# Fitting a nanobody to the acidic loops of a DUF3630 protein

How do you grip a surface where greasy side chains sit right beside charged ones? This site on a DUF3630 family protein is mostly loops, with aspartates close to isoleucine, tyrosine and valine. A binder has to cover the nonpolar patches without stripping water from charges it cannot pair.

Our binder is a nanobody, numbered sequentially along its chain rather than by an antibody scheme. Every structure and every effect of a mutation here comes from computer prediction, with nothing measured.

Target sequence: MKIINTDTPINASEYADFLRQKLLPLFKERRQVELTFNIVNTDDSIEIQNTDIYDGFLFRFEFKGNEIDVIKSEHYTDDVNVLTLEDILNNLYMEFPGRDNISLIEEGS

Starting nanobody: QVQLVESGGGLVQAGGSLRLSCAASGFTEPIYIMAWYRQAPGKEREWVAAIYIRIGSIKYADSVKGRFTISRDNAKNTVYLQMNSLKPEDTAVYYCYVLTRSEYWGQGTQVTVSA

Structure prediction before any mutation:
Amino acid sequence: MKIINTDTPINASEYADFLRQKLLPLFKERRQVELTFNIVNTDDSIEIQNTDIYDGFLFRFEFKGNEIDVIKSEHYTDDVNVLTLEDILNNLYMEFPGRDNISLIEEGS
Amino acid sequence: QVQLVESGGGLVQAGGSLRLSCAASGFTEPIYIMAWYRQAPGKEREWVAAIYIRIGSIKYADSVKGRFTISRDNAKNTVYLQMNSLKPEDTAVYYCYVLTRSEYWGQGTQVTVSA
């Protein structure tokens, strides 16, 4: 689990749109396979999933004001697509919330 | 050791048929996807057809729907591509693809469709 602390609150719906615009094309470019993901947005949460392939979410984001909790799947930890998504996500945090908005990133087990 | 062995490619006239096979061996983990991709000279690799193992679903690229049929033999981990009503634009190297926790590509088999 990763916890991203920000100086200003991040809106879940806005972040979901960001992921649809940035993550999905970057994944396609990186992997060059016919795979995509659904970005499922509810009130203060986002899940990245592909239920045709995987049982459950691959990543879940929980938006708690100035804190974003990023929960990686425990079922698919070493999966090539999960590792690829994780690498892209880690780079995308520097764009949104953005390096200037991030005060601290905590790594969890 | 994981191996993907493709066969069945060749030269055929337009309107003809070919059946590709991909024998998958050495897999110790669950298979999520068995699929075919193809790459024509000077083009990007494109997806053709896939079997989504967990849900038992089959999907085709629009360009091959109704002409191609993907199938598998679960006992042998073999995937097939029956290609009917072949067209010159189907000319490509066809690659077997298997997704588990990791991904695997075959070496490819050439399909050439002459006018």

Each mutant is compared with the parent sequence, meaning the best design so far. Mutations are always in the nanobody.

## 1. L99I

L99, in CDR3, only grazes the target's I53, Y54, V80 and N81. What's the likely effect of L99I? A large loss in predicted binding, with no reliable pose. Isoleucine branches closer to the backbone and may disturb the loop, but such light contacts don't explain the drop.

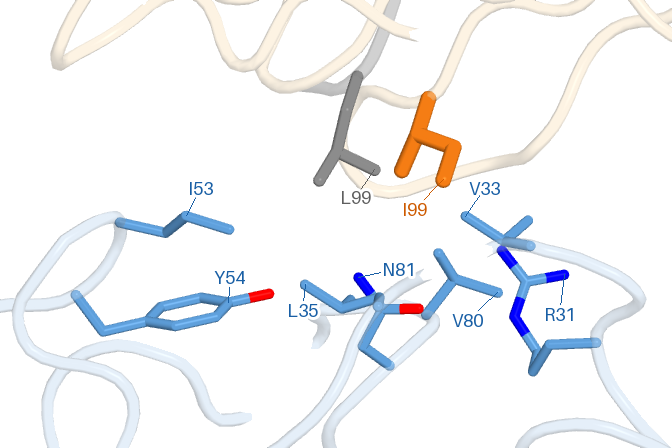
L99I near target I53, Y54, V80 and N81, with the old side chain gray, the new one orange and target residues blue. The close-ups each come from a single predicted structure, whose polar contacts are dashed; the description keeps to bonds found in a majority of the models.

## 2. L99M

Does swapping the same lightly touching leucine for flexible methionine compromise predicted binding? Yes, severely, and again the complex cannot be placed with confidence. Being hydrophobic and roughly leucine-sized is apparently not enough.

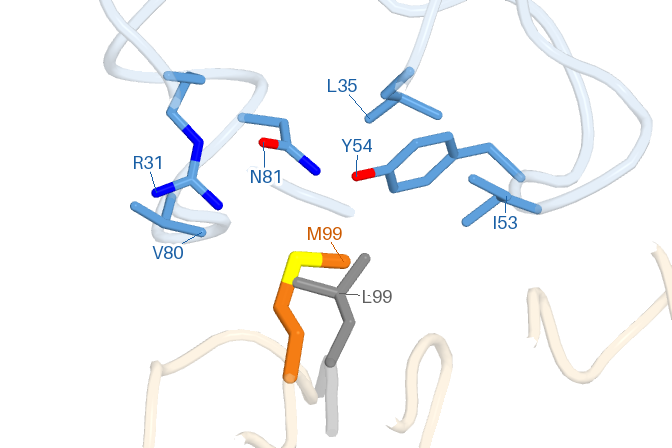
L99M with target I53, Y54, V80 and N81.

## 3. Y32A/S102A

In CDR1, Y32 rests on the target's I53 and Y54, while S102 in CDR3 brushes target V80. Is Y32A/S102A predicted to bind more weakly or more strongly? More weakly, as modelled.

A32 hardly reaches I53, A102 still brushes V80, and the binder's R101 stops packing against target D78. Lost hydrophobic cover is a plausible cause, though neither mutation is tested alone.

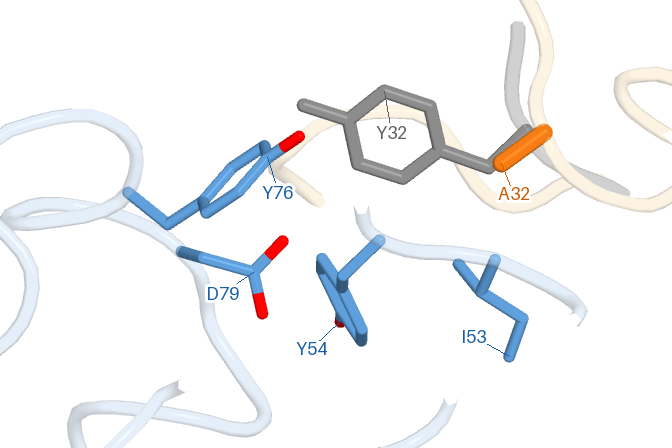
Y32A with target I53 and Y54.

## 4. Y52F

The binder's Y52, in CDR2, lies against target D52 and I53. In what direction, if any, would Y52F move predicted binding? Sharply downward, leaving no trustworthy pose. Only a hydroxyl is removed, and it has no modelled hydrogen bond to the target, so the contacts leave this unexplained.

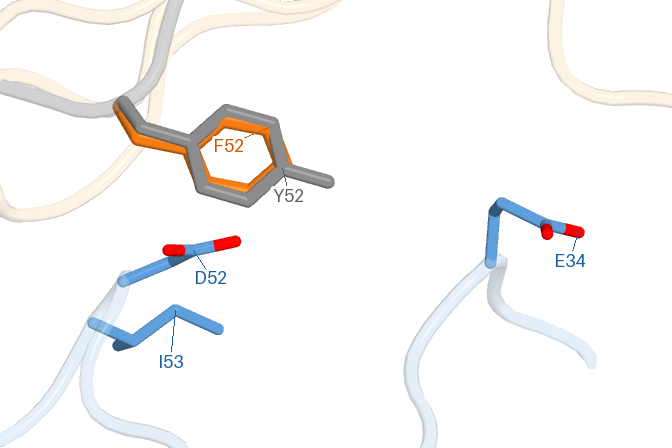
Y52F overlaid on the parent's pose, with target E34, D52 and I53.

## 5. Y32L/I55L

Y32 covers target I53 and Y54, and I55 in CDR2 leans on target D52. Is Y32L/I55L predicted to be a better binder, a worse one, or equivalent? Better, as modelled, and it becomes the parent sequence.

L32 covers the same patch, so an aromatic ring seems unnecessary, while L55 only skims target T51 and D52. The binder's R54 gains a salt bridge to target D55, and its Y52 comes off I53. The new charge pair may help, but the credit belongs to both mutations together.

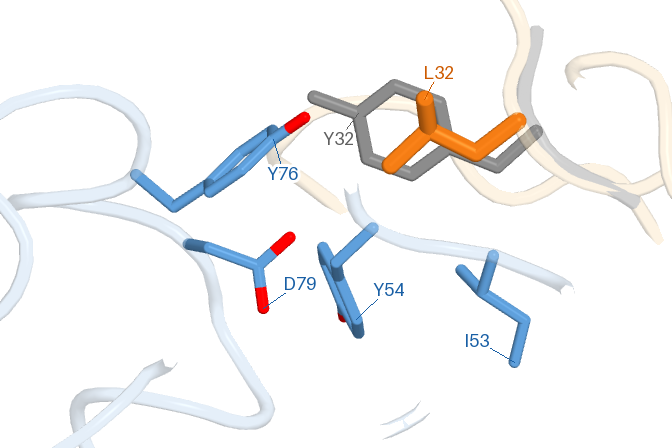
Y32L with target I53 and Y54.

## 6. L55I/L99F

L55 now skims target T51 and D52, and L99 skims target Y54, V80 and N81. Is L55I/L99F predicted to improve on the parent? No, it is a step backward.

I55 returns to D52, and F99 settles on target D79 and V80. The binder's Y52 regains I53, and its R54 adds a hydrogen bond to that residue's backbone but loses the salt bridge to target D55. That loss may outweigh the extra packing, and either mutation could be responsible.

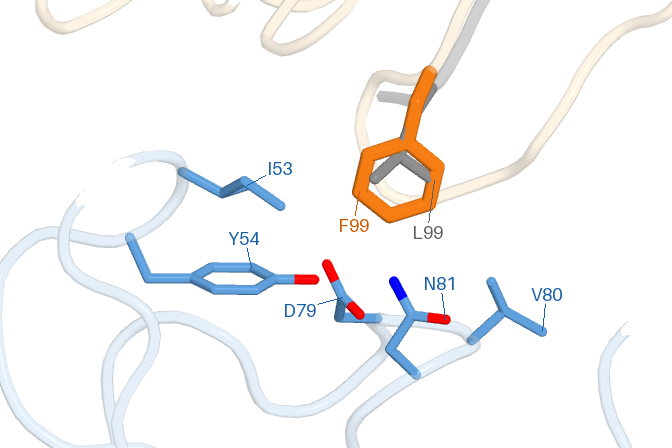
L99F with target D79, V80 and N81.

## 7. Y52N

In the parent, Y52 packs against target D52. What is Y52N likely to do? Weaken predicted binding greatly, with no dependable pose. Asparagine can form hydrogen bonds, but it is probably too small to replace the ring's surface.

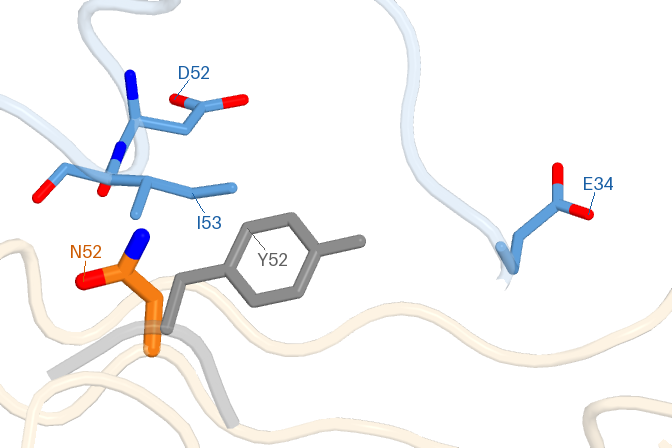
Y52N overlaid on the parent's pose, with target E34, D52 and I53.

## 8. R54M/L99F

The binder's R54 hydrogen-bonds to the backbone of target T51, lies along target Y54 and D55, and pairs with the latter's charge. L99 sits lightly by target Y54, V80 and N81. Is R54M/L99F expected to compromise binding? Yes, the predicted loss is large, and no convincing pose emerges.

Methionine can make neither the hydrogen bond nor the salt bridge. Since mutant 6 keeps a pose with F99, suspicion falls on R54M, though it is not isolated.

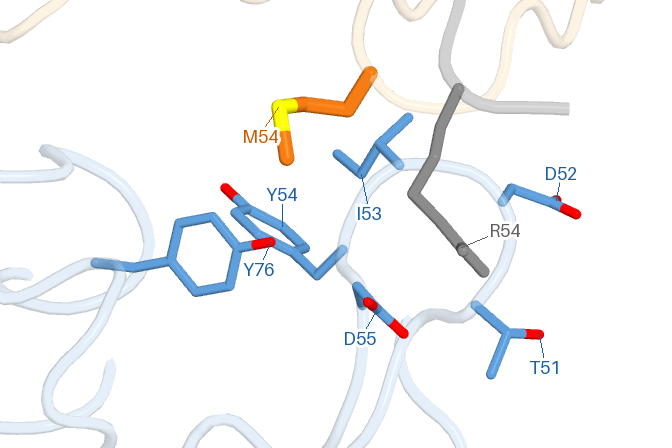
R54M with target T51, Y54 and D55.

## 9. L99N

L99N puts a small amide where leucine brushes target Y54, V80 and N81. Would its predicted binding be weaker or stronger? Much weaker, most likely.

N99 just reaches target R31, V80 and N81, with no hydrogen bond to repay taking it out of water. That may be the cost, and it comes even though the binder's Y52 regains target I53 and its S57 hydrogen-bonds to target D52.

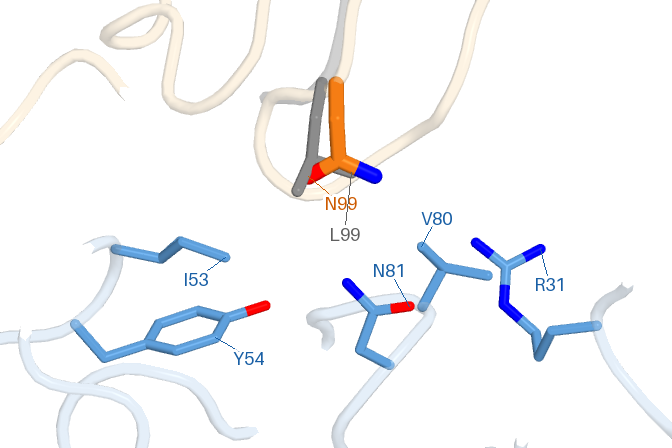
L99N with target R31, V80 and N81.

## 10. L32Q/R101Y

L32 covers target I53 and Y54. In CDR3, R101 packs and forms a salt bridge with target D78, and its backbone hydrogen-bonds to that of target V80. Which way would L32Q/R101Y move predicted binding? Far downward.

Q32 holds only I53, which the binder's Y52 also regains. Y101 keeps the backbone bond and lies on target Y76 and D79, but the salt bridge is gone. Losing both a charge pair and hydrophobic cover could explain this, in unknown shares.

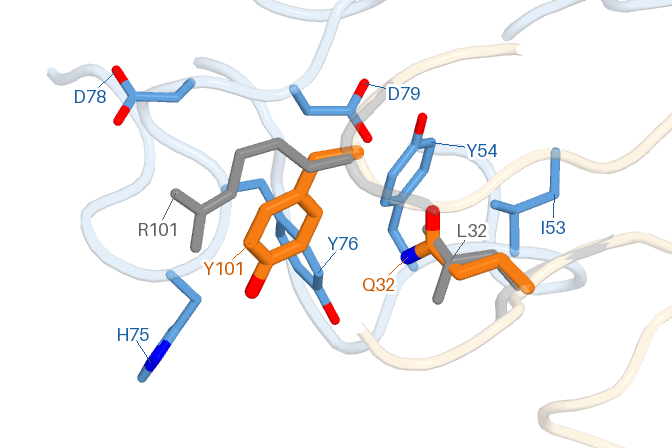
L32Q/R101Y with target I53, Y54, Y76, D78 and D79.

## 11. L55D

L55 makes glancing contact with target T51 and D52. Is L55D better, worse or equivalent? Worse, by prediction. The new aspartate presses against D52, and repulsion between like charges probably outweighs the binder's Y52 returning to target I53.

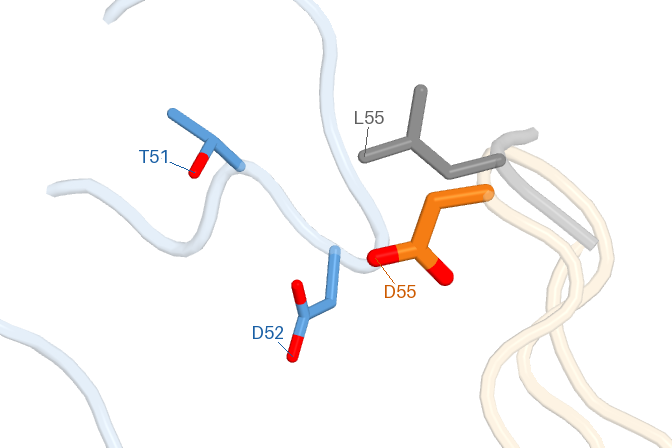
L55D with target T51 and D52.

## 12. L99Y

Would L99Y, replacing the leucine at the fringe of target Y54, V80 and N81, be a predicted improvement? No, it is roughly equal, and the parent stays.

Y99 packs against and hydrogen-bonds to target D79 and N81, and also bonds to the backbone of V80 and N81. The binder's Y52 regains target I53, and its S57 bonds to target D52. The new hydrogen bonds may merely replace those these groups made with water.

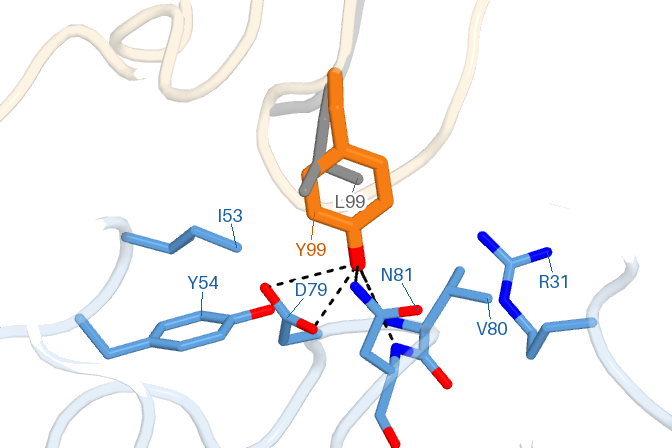
L99Y with target D79, V80 and N81.

## 13. Y52N/R101N

Y52 rests on target D52, while R101 holds target D78 and the V80 backbone. What's the likely effect of Y52N/R101N? A steep fall in predicted binding, without a credible pose. Y52N does this alone, so we learn little about R101N.

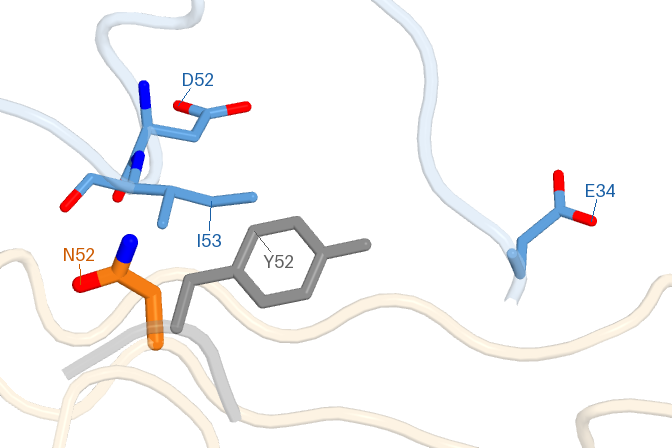
Y52N overlaid on the parent's pose, with target E34, D52 and I53.

## 14. R101K

R101K offers a different positive side chain where arginine pairs with target D78. Does it compromise predicted binding? No, it about matches the parent, which is retained. K101 preserves the packing, the salt bridge and the backbone bond to target V80, suggesting that either long cation will serve.

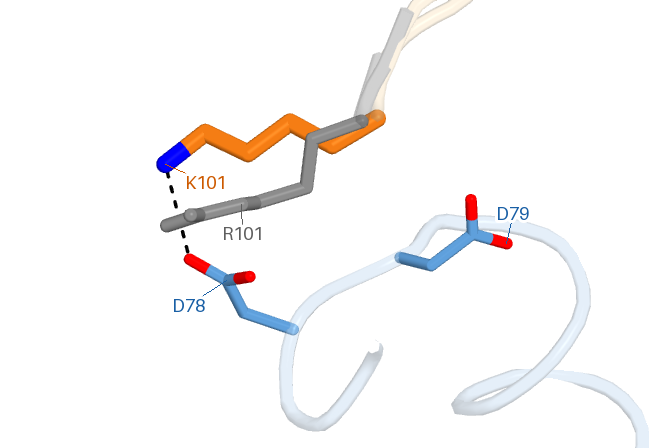
R101K with target D78 and D79.

## 15. Y52L

Y52L puts leucine in place of the ring lying on target D52. Is this mutant expected to bind more weakly or more strongly? More weakly, the prediction says.

L52 packs on target D52 and I53, and the loss is milder than with asparagine or phenylalanine. Tyrosine seems to fit best, but the contacts don't reveal why leucine is tolerated better than phenylalanine.

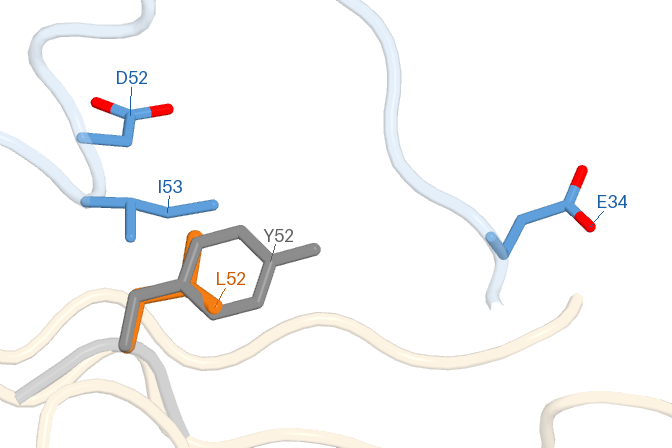
Y52L with target E34, D52 and I53.

## 16. L32V/S57Y

L32 sits on target I53 and Y54, and S57 in CDR2 lightly touches target D52. Where would L32V/S57Y take predicted binding? A long way down, with no reliable pose. Valine may be too short for its patch, or tyrosine too bulky beside D52, and this mutant cannot tell us which.

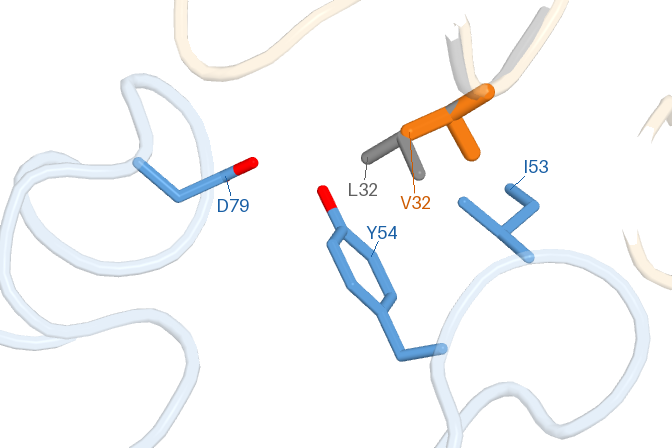
L32V overlaid on the parent's pose, with target I53, Y54 and D79.

## 17. E103D

E103, in CDR3, forms a salt bridge with target R31. Is E103D better, worse or equivalent? It is predicted to be a better binder, and the mutation is carried forward.

D103 keeps the salt bridge, and the binder's S57 gains a hydrogen bond to target D52. The shorter acid may give up less flexibility on pairing. The S57 bond also appears in mutants 9 and 12, so it is unlikely to be the whole explanation.

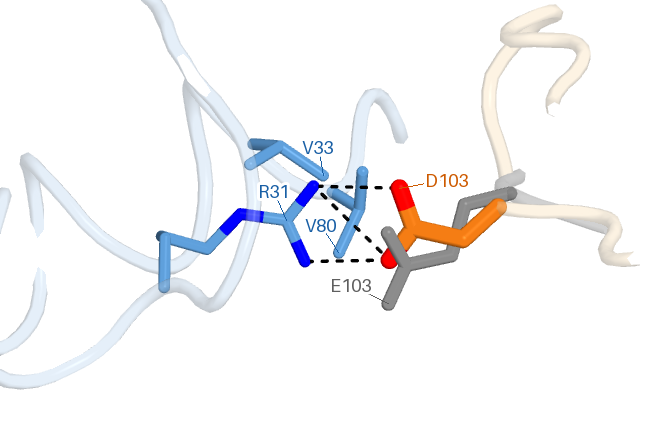
E103D with target R31, V33 and V80.

## What this target wants

The best design is Y32L/I55L/E103D, which has a confidently modelled interface and is predicted to bind far better than the starting nanobody.

Final sequence: QVQLVESGGGLVQAGGSLRLSCAASGFTEPILIMAWYRQAPGKEREWVAAIYIRLGSIKYADSVKGRFTISRDNAKNTVYLQMNSLKPEDTAVYYCYVLTRSDYWGQGTQVTVSA

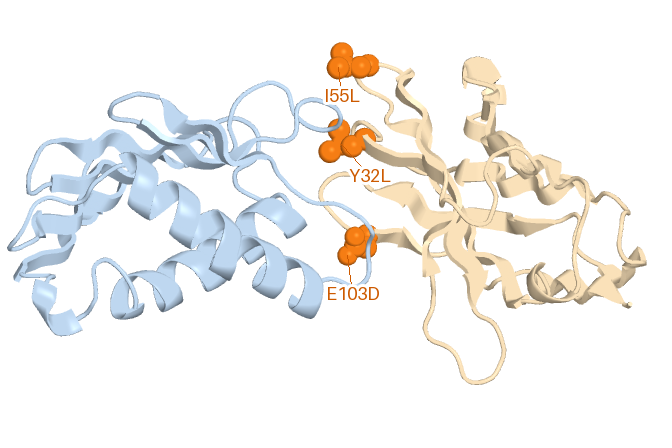
The final complex, with the target pale blue, the binder pale orange and side chains that differ from the start as orange spheres.

The predictions favor a binder that answers the target's charges. Its R54 pairs with target D55 and bonds to nearby backbone, K59 and S57 meet target D52, and arginine or lysine at 101 meets target D78. At 103, aspartate suits target R31 better than glutamate does.

They also favor nonpolar cover for target I53 and Y54, supplied by the binder's L32, with I33 and Y52 helping on I53. The binder's Y37, Y97 and W105 pack on target V33, and W47 on target E34, though these positions are never varied. Leucine is favored at binder position 55, in company with L32, and leucine or tyrosine at 99.

They disfavor an acid at 55, every tested replacement for Y52, and isoleucine, methionine or asparagine at 99. Shrinking position 32 below leucine, making it polar, or removing the charge at 54 or 101 also looks risky, although that evidence comes only from double mutants.